Student: Which surface of the target does this binder cover?

Tutor: The target is a helix-turn-helix protein from Alphaproteobacteria. The starting design, a 77-residue minibinder, covers a patch of helices and adjoining loops, plus part of the C-terminal tail. All structures and outcomes here are computed rather than measured, so real binding may differ.

Student: The target sequence is: MKPKRSKMTIPDPLLGLLSRMGSDLSAARRAQAITQDDMAGRLNVARRTLIRMERGDPTVSLGAYATAAWVLGLEERFLSGFHPGTEEGREARLALPKRVRQPAADLDF

The starting binder is: NRLAEQQVRYFRRSVEDYLRRQAGRPLDREAVRRRGRELGNHHLNILEADGVDVRPVVQAFKDAYYEALDEFLRSEQ

Folding the sequences together gives this model.
């Protein structure tokens, strides 16, 4: 007997919500007049990967979704799902350590 | 380098889109600079990961940034 392999041990109600998230990503991109090819290029992913994201594919990395939101200027809305609604929690979020990396080149704007 | 030119174009489009979202409001110049650095670092990191020497590309990113900003400021007069 071969057990059913579930790469998607995701509760059924979330599948519909993820599909809606993908549709909303597509709508947000279109609202800014960004083509799929252009968006995929900005994300450094294949166009096929962006198409999967716009269908809500849970196997595409969270990082790809977060970067898409960031390109669209929606990162705070996208990433706020765990945000505490209190002043104390908001202050803790603002104190989060920044990741510091030396850039490959110096951009002095 | 074809890859570098492509990343500069993507960077410029992202700067233009950010500025468009600011249209009709007082412009926060420090926020624009910060966003520009974040966007530029993202595209430079992509080039570096592909093995491209990014040092000769920096000027193209700076030119694209200031051209996009100048165009935006003129359009808001």
């Amino acid at each position: 007997m071969k057990p059913k392999r579930s790469k998607m041990t995701i509760p059924d109600p979330l599948l519909g919500l993820l599909s809606r998230m993908g549709s909303d990503l597509s709508a947000a991109r279109r609202a800014q007049a960004i083509t799929q090819d252009d968006m995929a290029g900005r994300l450094n992913v294949a166009r096929r990967t962006l198409i999967r994201m716009e269908r809500g594919d849970p196997t595409v990395s969270l990082g790809a979704y977060a970067t898409a939101a960031w390109v669209l200027g929606l990162e705070e809305r996208f990433l706020s799902g765990f945000h505490p609604g209190t002043e104390e929690g908001r202050e803790a979020r603002l104190a989060l350590p920044k990741r510091v990396r030396q850039p490959a080149a110096d951009l002095d704007f | 380098n074809r890859l570098a030119e492509q990343q500069v174009r993507y960077f410029r489009r992202s700067v233009e889109d950010y500025l468009r979202r600011q249209a009709g409001r007082p412009l926060d110049r420090e926020a624009v600079r910060r966003r520009g650095r974040e966007l530029g670092n993202h595209h430079l990191n992509i080039l570096e990961a592909d093995g491209v020497d990014v040092r000769p590309v920096v000027q193209a990113f700076k030119d694209a940034y200031y051209e996009a900003l100048d165009e935006f400021l003129r359009s808001e007069q």

What does the binder swap Ser14Val do?

Tutor: Ser14, in helix 1, hydrogen-bonds to target Arg42. Predicted affinity falls sharply, and the mutant cannot be placed reliably. Valine has no hydroxyl for that bond, and its branched shape may fit poorly.

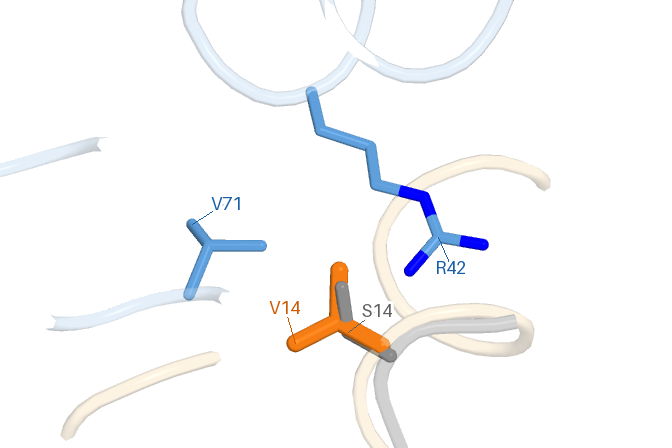
Ser14Val beside target Arg42 and Val71, with the old side chain gray, the new one orange and target residues blue. These views use one predicted model apiece and draw its polar contacts as dashes; the text counts only contacts that most of the models share.

Student: What about Glu5Arg/Ser14Asn?

Tutor: This replaces the same serine, along with Glu5, which has no stable target partner. The pair is predicted to be neutral. Arg5 also finds no partner, while Asn14 keeps the bond to target Arg42 and rests against it, suggesting that a small amide can replace the hydroxyl.

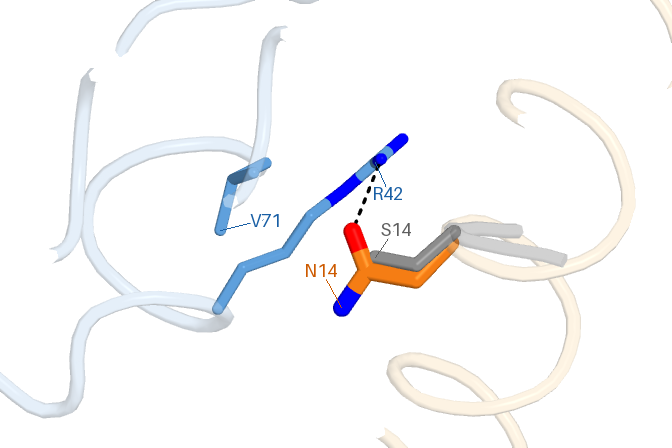
Ser14Asn beside target Arg42 and Val71.

Student: And Arg37Leu/His42Ser?

Tutor: In helix 2, Arg37 lies against target Phe109, while His42 bonds to the backbone of target Arg42 and contacts target Trp70. The mutant is predicted to be strongly deleterious and has no convincing placement. Serine may be too short to serve both of histidine's partners, though the swaps are not separated here.

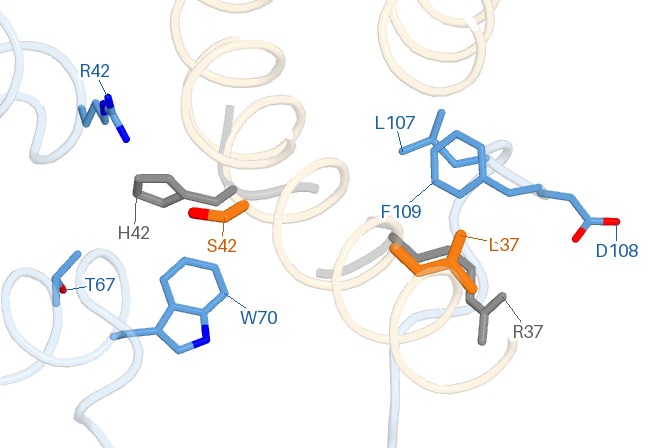
Arg37Leu/His42Ser with target Arg42, Trp70 and Phe109.

Student: How does His42Glu/Tyr65Met fare?

Tutor: It changes that histidine and Tyr65, which meets target Phe109 from helix 3. Predicted affinity is far lower, and the binding arrangement is uncertain. Losing either ring could cost packing.

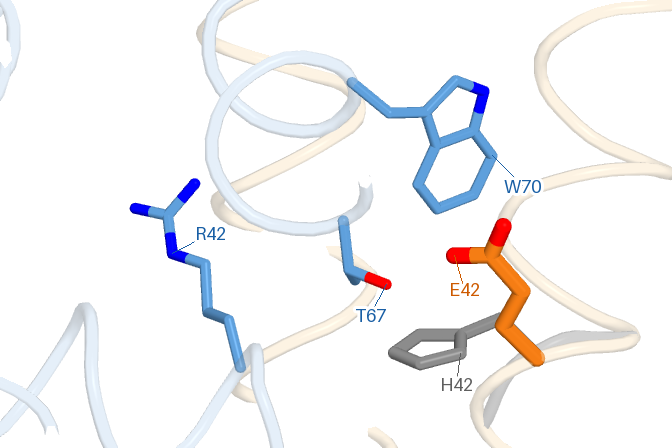
His42Glu overlaid on the earlier pose, with target Arg42, Thr67 and Trp70.

Student: What happens with Gln7Arg?

Tutor: Gln7, in helix 1, makes no lasting target contact. Predicted affinity rises, making this the current lead. Arg7 hydrogen-bonds to target Asn44 and the backbone of target Gly41, probably because its longer side chain brings donors within reach. Binder His43 also gains contact with target Arg42.

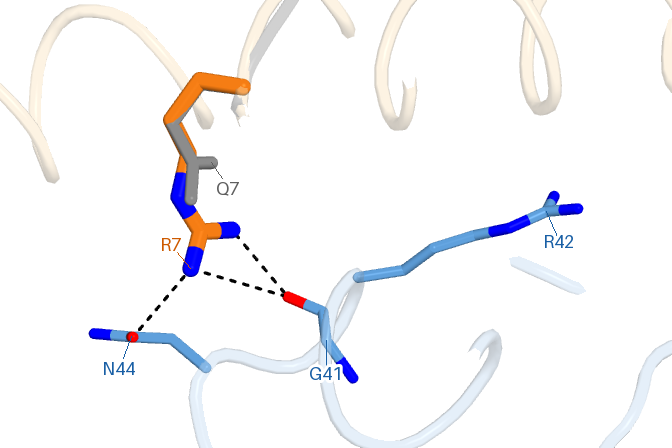
Gln7Arg with target Gly41, Arg42 and Asn44.

Student: And adding Leu39Phe/Lys62His?

Tutor: Leu39, in helix 2, rests on target Trp70, while Lys62, in helix 3, has no regular partner. The mutant is predicted to bind more tightly, so both swaps join Arg7 in the current lead. Phe39 may offer the tryptophan a broader, aromatic surface, but His62 brushes target Asp108 and Phe109 and could also contribute.

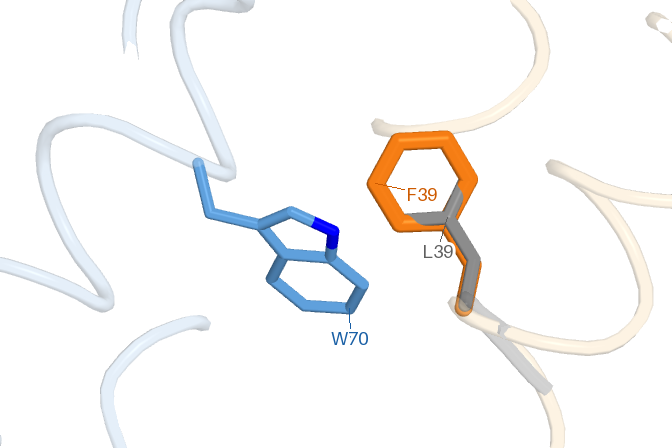
Leu39Phe beside target Trp70.

Student: What does Ser14Asp/His42Gln do?

Tutor: Both old residues hydrogen-bond to target Arg42. Predicted affinity falls steeply. Asp14 forms a salt bridge with that arginine, but Gln42 loses the backbone bond while still touching target Trp70. Binder Tyr10 and His43 lose contacts too, so the new charge pair may be outweighed by losses around it.

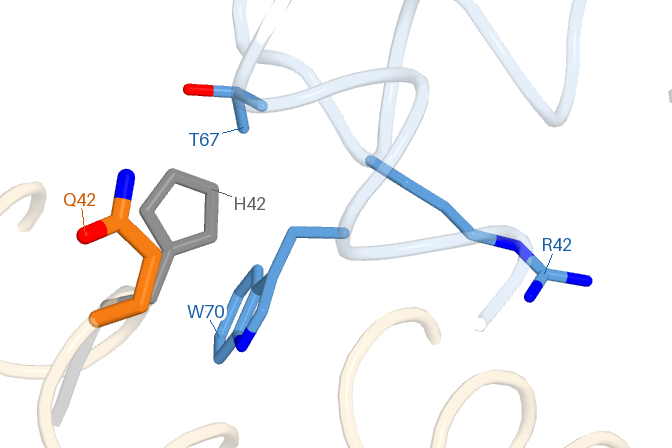
His42Gln with target Arg42, Thr67 and Trp70.

Student: How about Arg21His?

Tutor: From helix 1, Arg21 bonds to target Gln32 and the backbone of target Leu72. The mutant is predicted to bind more weakly. His21 keeps the glutamine bond but loses the backbone one, probably for lack of reach.

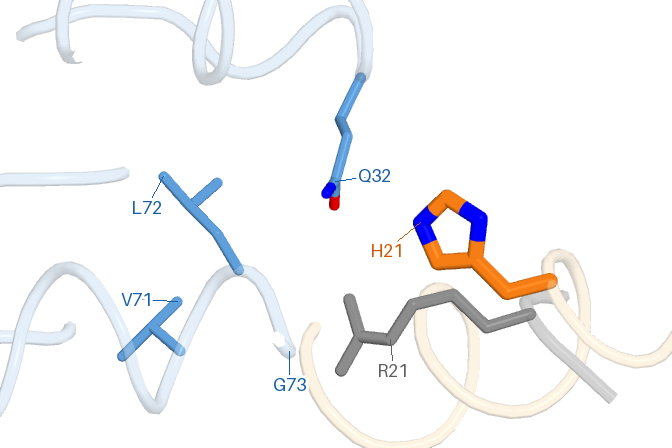
Arg21His with target Gln32, Val71 and Leu72.

Student: And His42Arg alone?

Tutor: The histidine links target Trp70 and the backbone of target Arg42. This swap is predicted to be strongly deleterious, leaving no dependable model of the complex. Arginine can also donate hydrogen bonds, so the problem may be its length, or its charge beside the target's arginine.

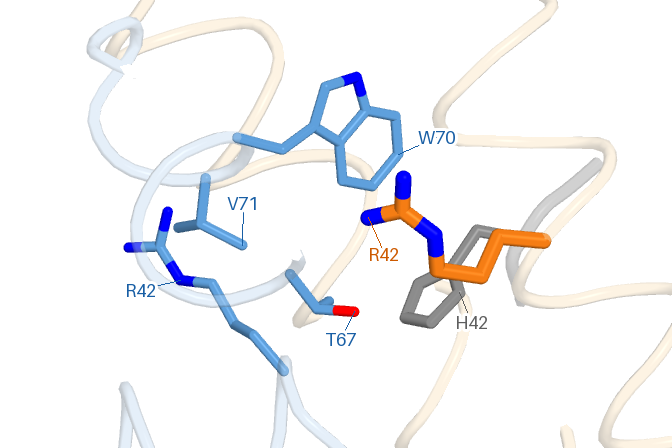
Binder His42Arg overlaid on the earlier pose, with target Arg42 and Trp70.

Student: What about Phe61Val?

Tutor: Phe61, in helix 3, only grazes target Leu107 and Phe109. Predicted affinity is about the same, and the swap is not kept. Val61 settles against both residues and other tail contacts appear, suggesting that extra contact there counts for little.

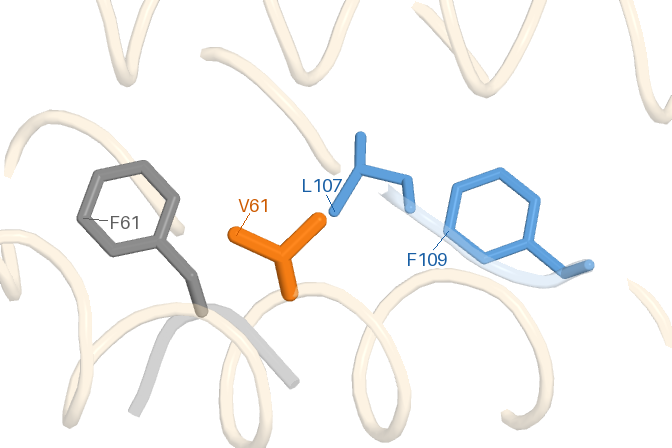
Phe61Val with target Leu107 and Phe109.

Student: What follows from Ser14Trp/Phe39Val?

Tutor: Ser14 bonds to target Arg42, and Phe39 lies on target Trp70. Predicted affinity is much lower. Trp14 loses the bond and merely skims the target, Val39 retains its partner, and binder Arg21 loses its bond to target Leu72. Too much bulk at one position or too little at the other could be responsible.

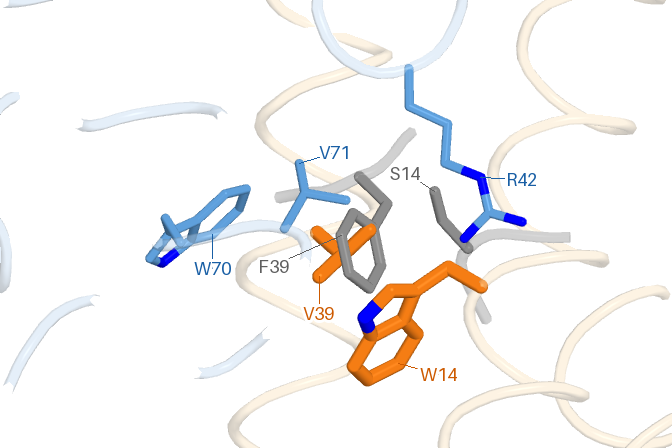
Ser14Trp/Phe39Val with target Arg42, Trp70 and Val71.

Student: And Arg21Ser/Tyr65Val?

Tutor: Arg21 holds target Gln32 and Leu72, while Tyr65 meets target Phe109. The pair is predicted to be deleterious. Val65 preserves the tail contact, but Ser21 loses both partners. That again suggests reach matters, although the valine may share the cost.

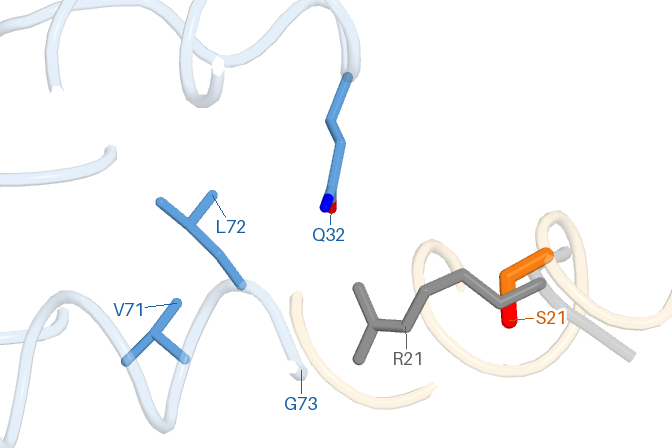
Arg21Ser with target Gln32, Val71 and Leu72.

Student: How does Arg37Leu/Tyr65Phe compare?

Tutor: Both old residues touch target Phe109. The mutant is predicted to be neutral, and the current lead stands. Both replacements keep that contact, and Leu37 adds target Leu107, so nonpolar packing seems sufficient here. This also points to His42Ser as the likelier cause of the earlier Arg37Leu/His42Ser result.

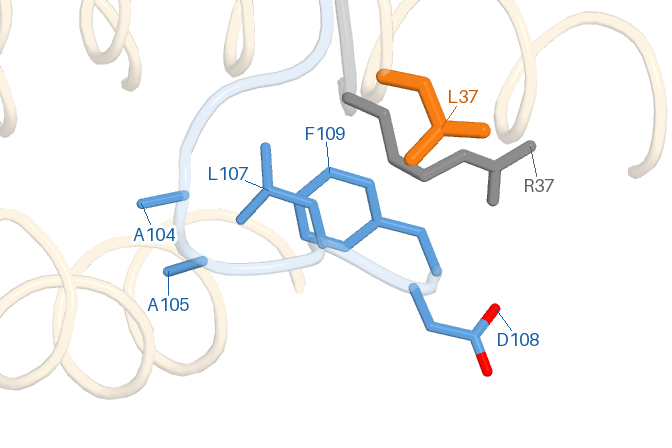
Arg37Leu with target Leu107, Asp108 and Phe109.

Student: What about Tyr10Arg/Asp17Lys?

Tutor: In helix 1, Tyr10 covers target Asp38, Gly41 and Arg42, and binder Asp17 forms a salt bridge with that arginine. Predicted affinity falls greatly, with no clear docking position. Lysine probably turns attraction into repulsion, while Arg10 trades a packing ring for more positive charge.

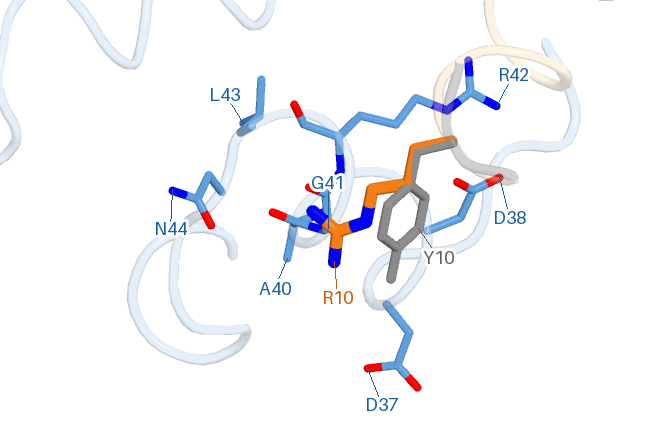
Tyr10Arg overlaid on the earlier pose, with target Asp38, Gly41 and Arg42.

Student: And Ser14Asn/Val58Ala?

Tutor: Ser14 has its bond to target Arg42, and Val58, in helix 3, lightly touches target Leu107. The pair is predicted to be beneficial and joins the current lead. Asn14 only brushes target Arg42 and Val71, and Ala58 has no steady partner, so their contacts don't explain the gain. A new bond from binder Arg21 to the backbone of target Val71 may help.

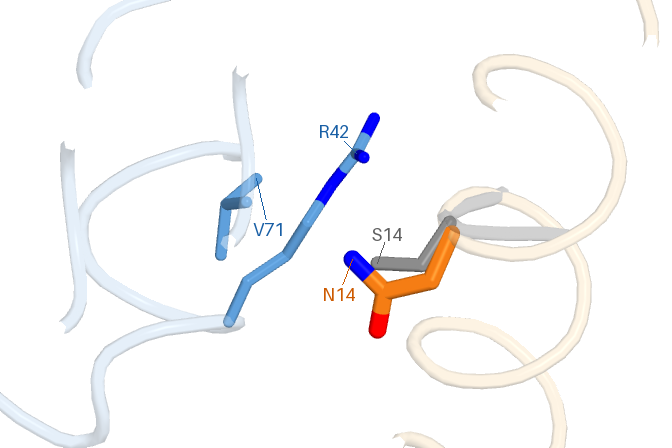
Ser14Asn with target Arg42 and Val71.

Student: What does Asn14Tyr/His42Tyr do?

Tutor: Asn14 has those light contacts, and His42 still joins target Arg42 and Trp70. The mutant is predicted to bind far more weakly. Tyr14 meets target Val71, while Tyr42 contacts target Thr67 and Trp70 and moves its backbone bond to target Leu43. Binder Arg7 and Arg21 each lose a backbone bond, suggesting that the larger rings shift the interface.

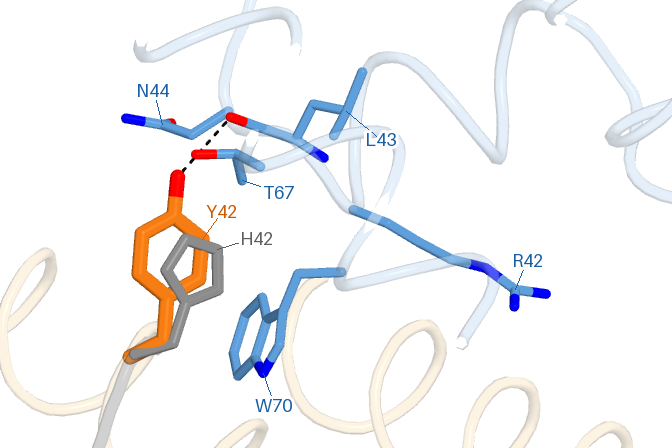
His42Tyr with target Arg42, Leu43, Thr67 and Trp70.

Student: How about Arg55Glu?

Tutor: Arg55, in helix 3, has no persistent target contact. Predicted affinity is essentially unchanged, and the swap is not carried forward. Glu55 has no partner either, which probably explains why reversing the charge is tolerated.

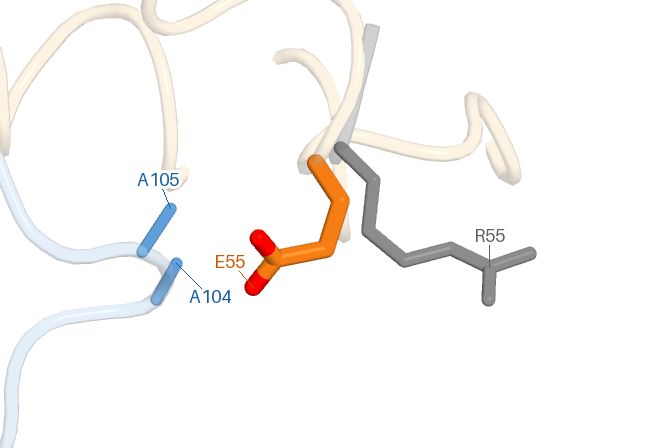
Arg55Glu with target Ala104 and Ala105, the old binder overlaid on the new pose.

Student: And Arg7Asn/Phe39Ile?

Tutor: Arg7 bonds to target Gly41 and Asn44, and Phe39 sits against target Trp70. Predicted affinity is far lower. Asn7 loses both bonds, likely being too short. Ile39 still meets the tryptophan but lacks a flat ring, so either swap could contribute.

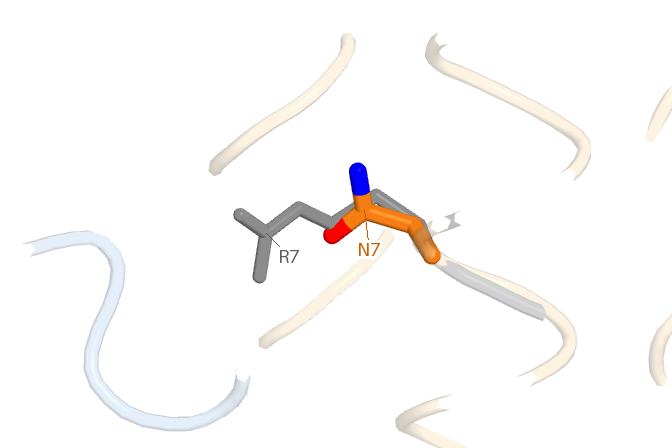
Arg7Asn, with the old binder overlaid on the new pose and no target residue near enough to draw.

Student: What happens with Arg35Tyr/Phe39Pro?

Tutor: In helix 2, Arg35 forms a salt bridge with target Glu75, and Phe39 contacts target Trp70. The pair is predicted to be strongly deleterious, and no trustworthy complex emerges. Tyrosine cannot supply the positive charge, and proline may distort the helix.

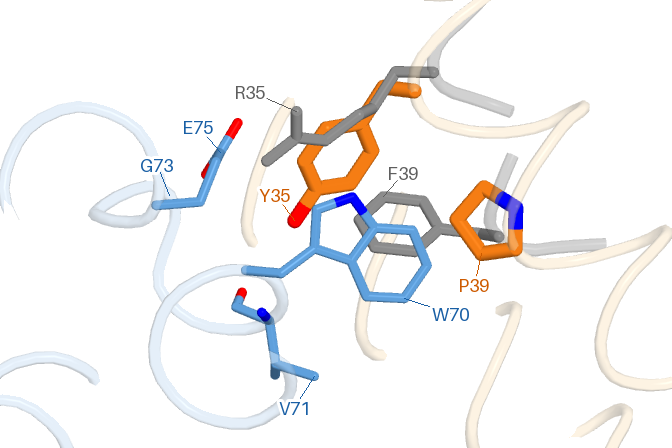
Arg35Tyr/Phe39Pro overlaid on the earlier pose, with target Trp70 and Glu75.

Student: Which design comes out best overall?

Tutor: The one carrying Gln7Arg/Ser14Asn/Leu39Phe/Val58Ala/Lys62His, whose predicted affinity is far higher than the starting design's and whose interface is modelled with confidence. Its sequence is: NRLAEQRVRYFRRNVEDYLRRQAGRPLDREAVRRRGREFGNHHLNILEADGVDVRPVAQAFHDAYYEALDEFLRSEQ

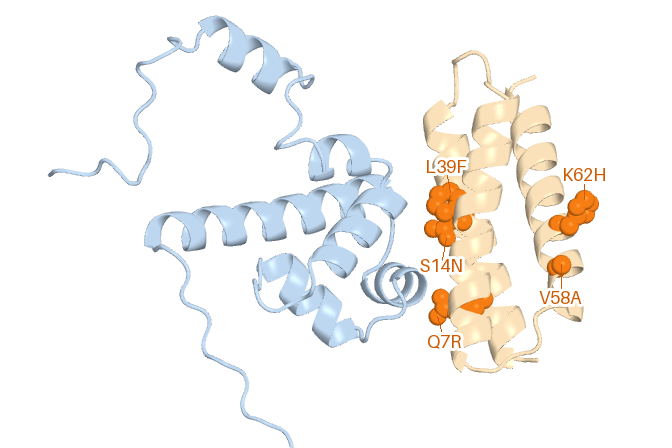
The whole final complex, with the target pale blue, the binder pale orange and side chains that differ from the start as orange spheres.

Student: So what does this target want from a binder?

Tutor: The predictions favor an interface carried by helices 1 and 2. On helix 1, they favor long hydrogen-bond donors: Arg7 for target Gly41 and Asn44, and Arg21 for target Gln32 and the backbone of target Val71 and Leu72. Between them, Tyr10 covers target Gly41 and Arg42, Arg13 pairs with target Asp38, and Asp17 pairs with target Arg42, though none of these is changed alone. Binder position 14 suits a small, polar serine or asparagine.

On helix 2, they favor Phe39 and His42 against target Trp70, with the histidine also bonding to the backbone of target Arg42. Every mutant replacing that histidine has far lower predicted affinity. Arg35 pairs with target Glu75, and Ile46 rests on target Asn44. Positions facing the target's tail appear more forgiving.

The predictions argue against shortening binder Arg7 or Arg21 and against valine at position 14. On the less direct evidence of paired swaps, they also disfavor large rings at 14, positive charges at 10 and 17, and valine, isoleucine or proline at 39.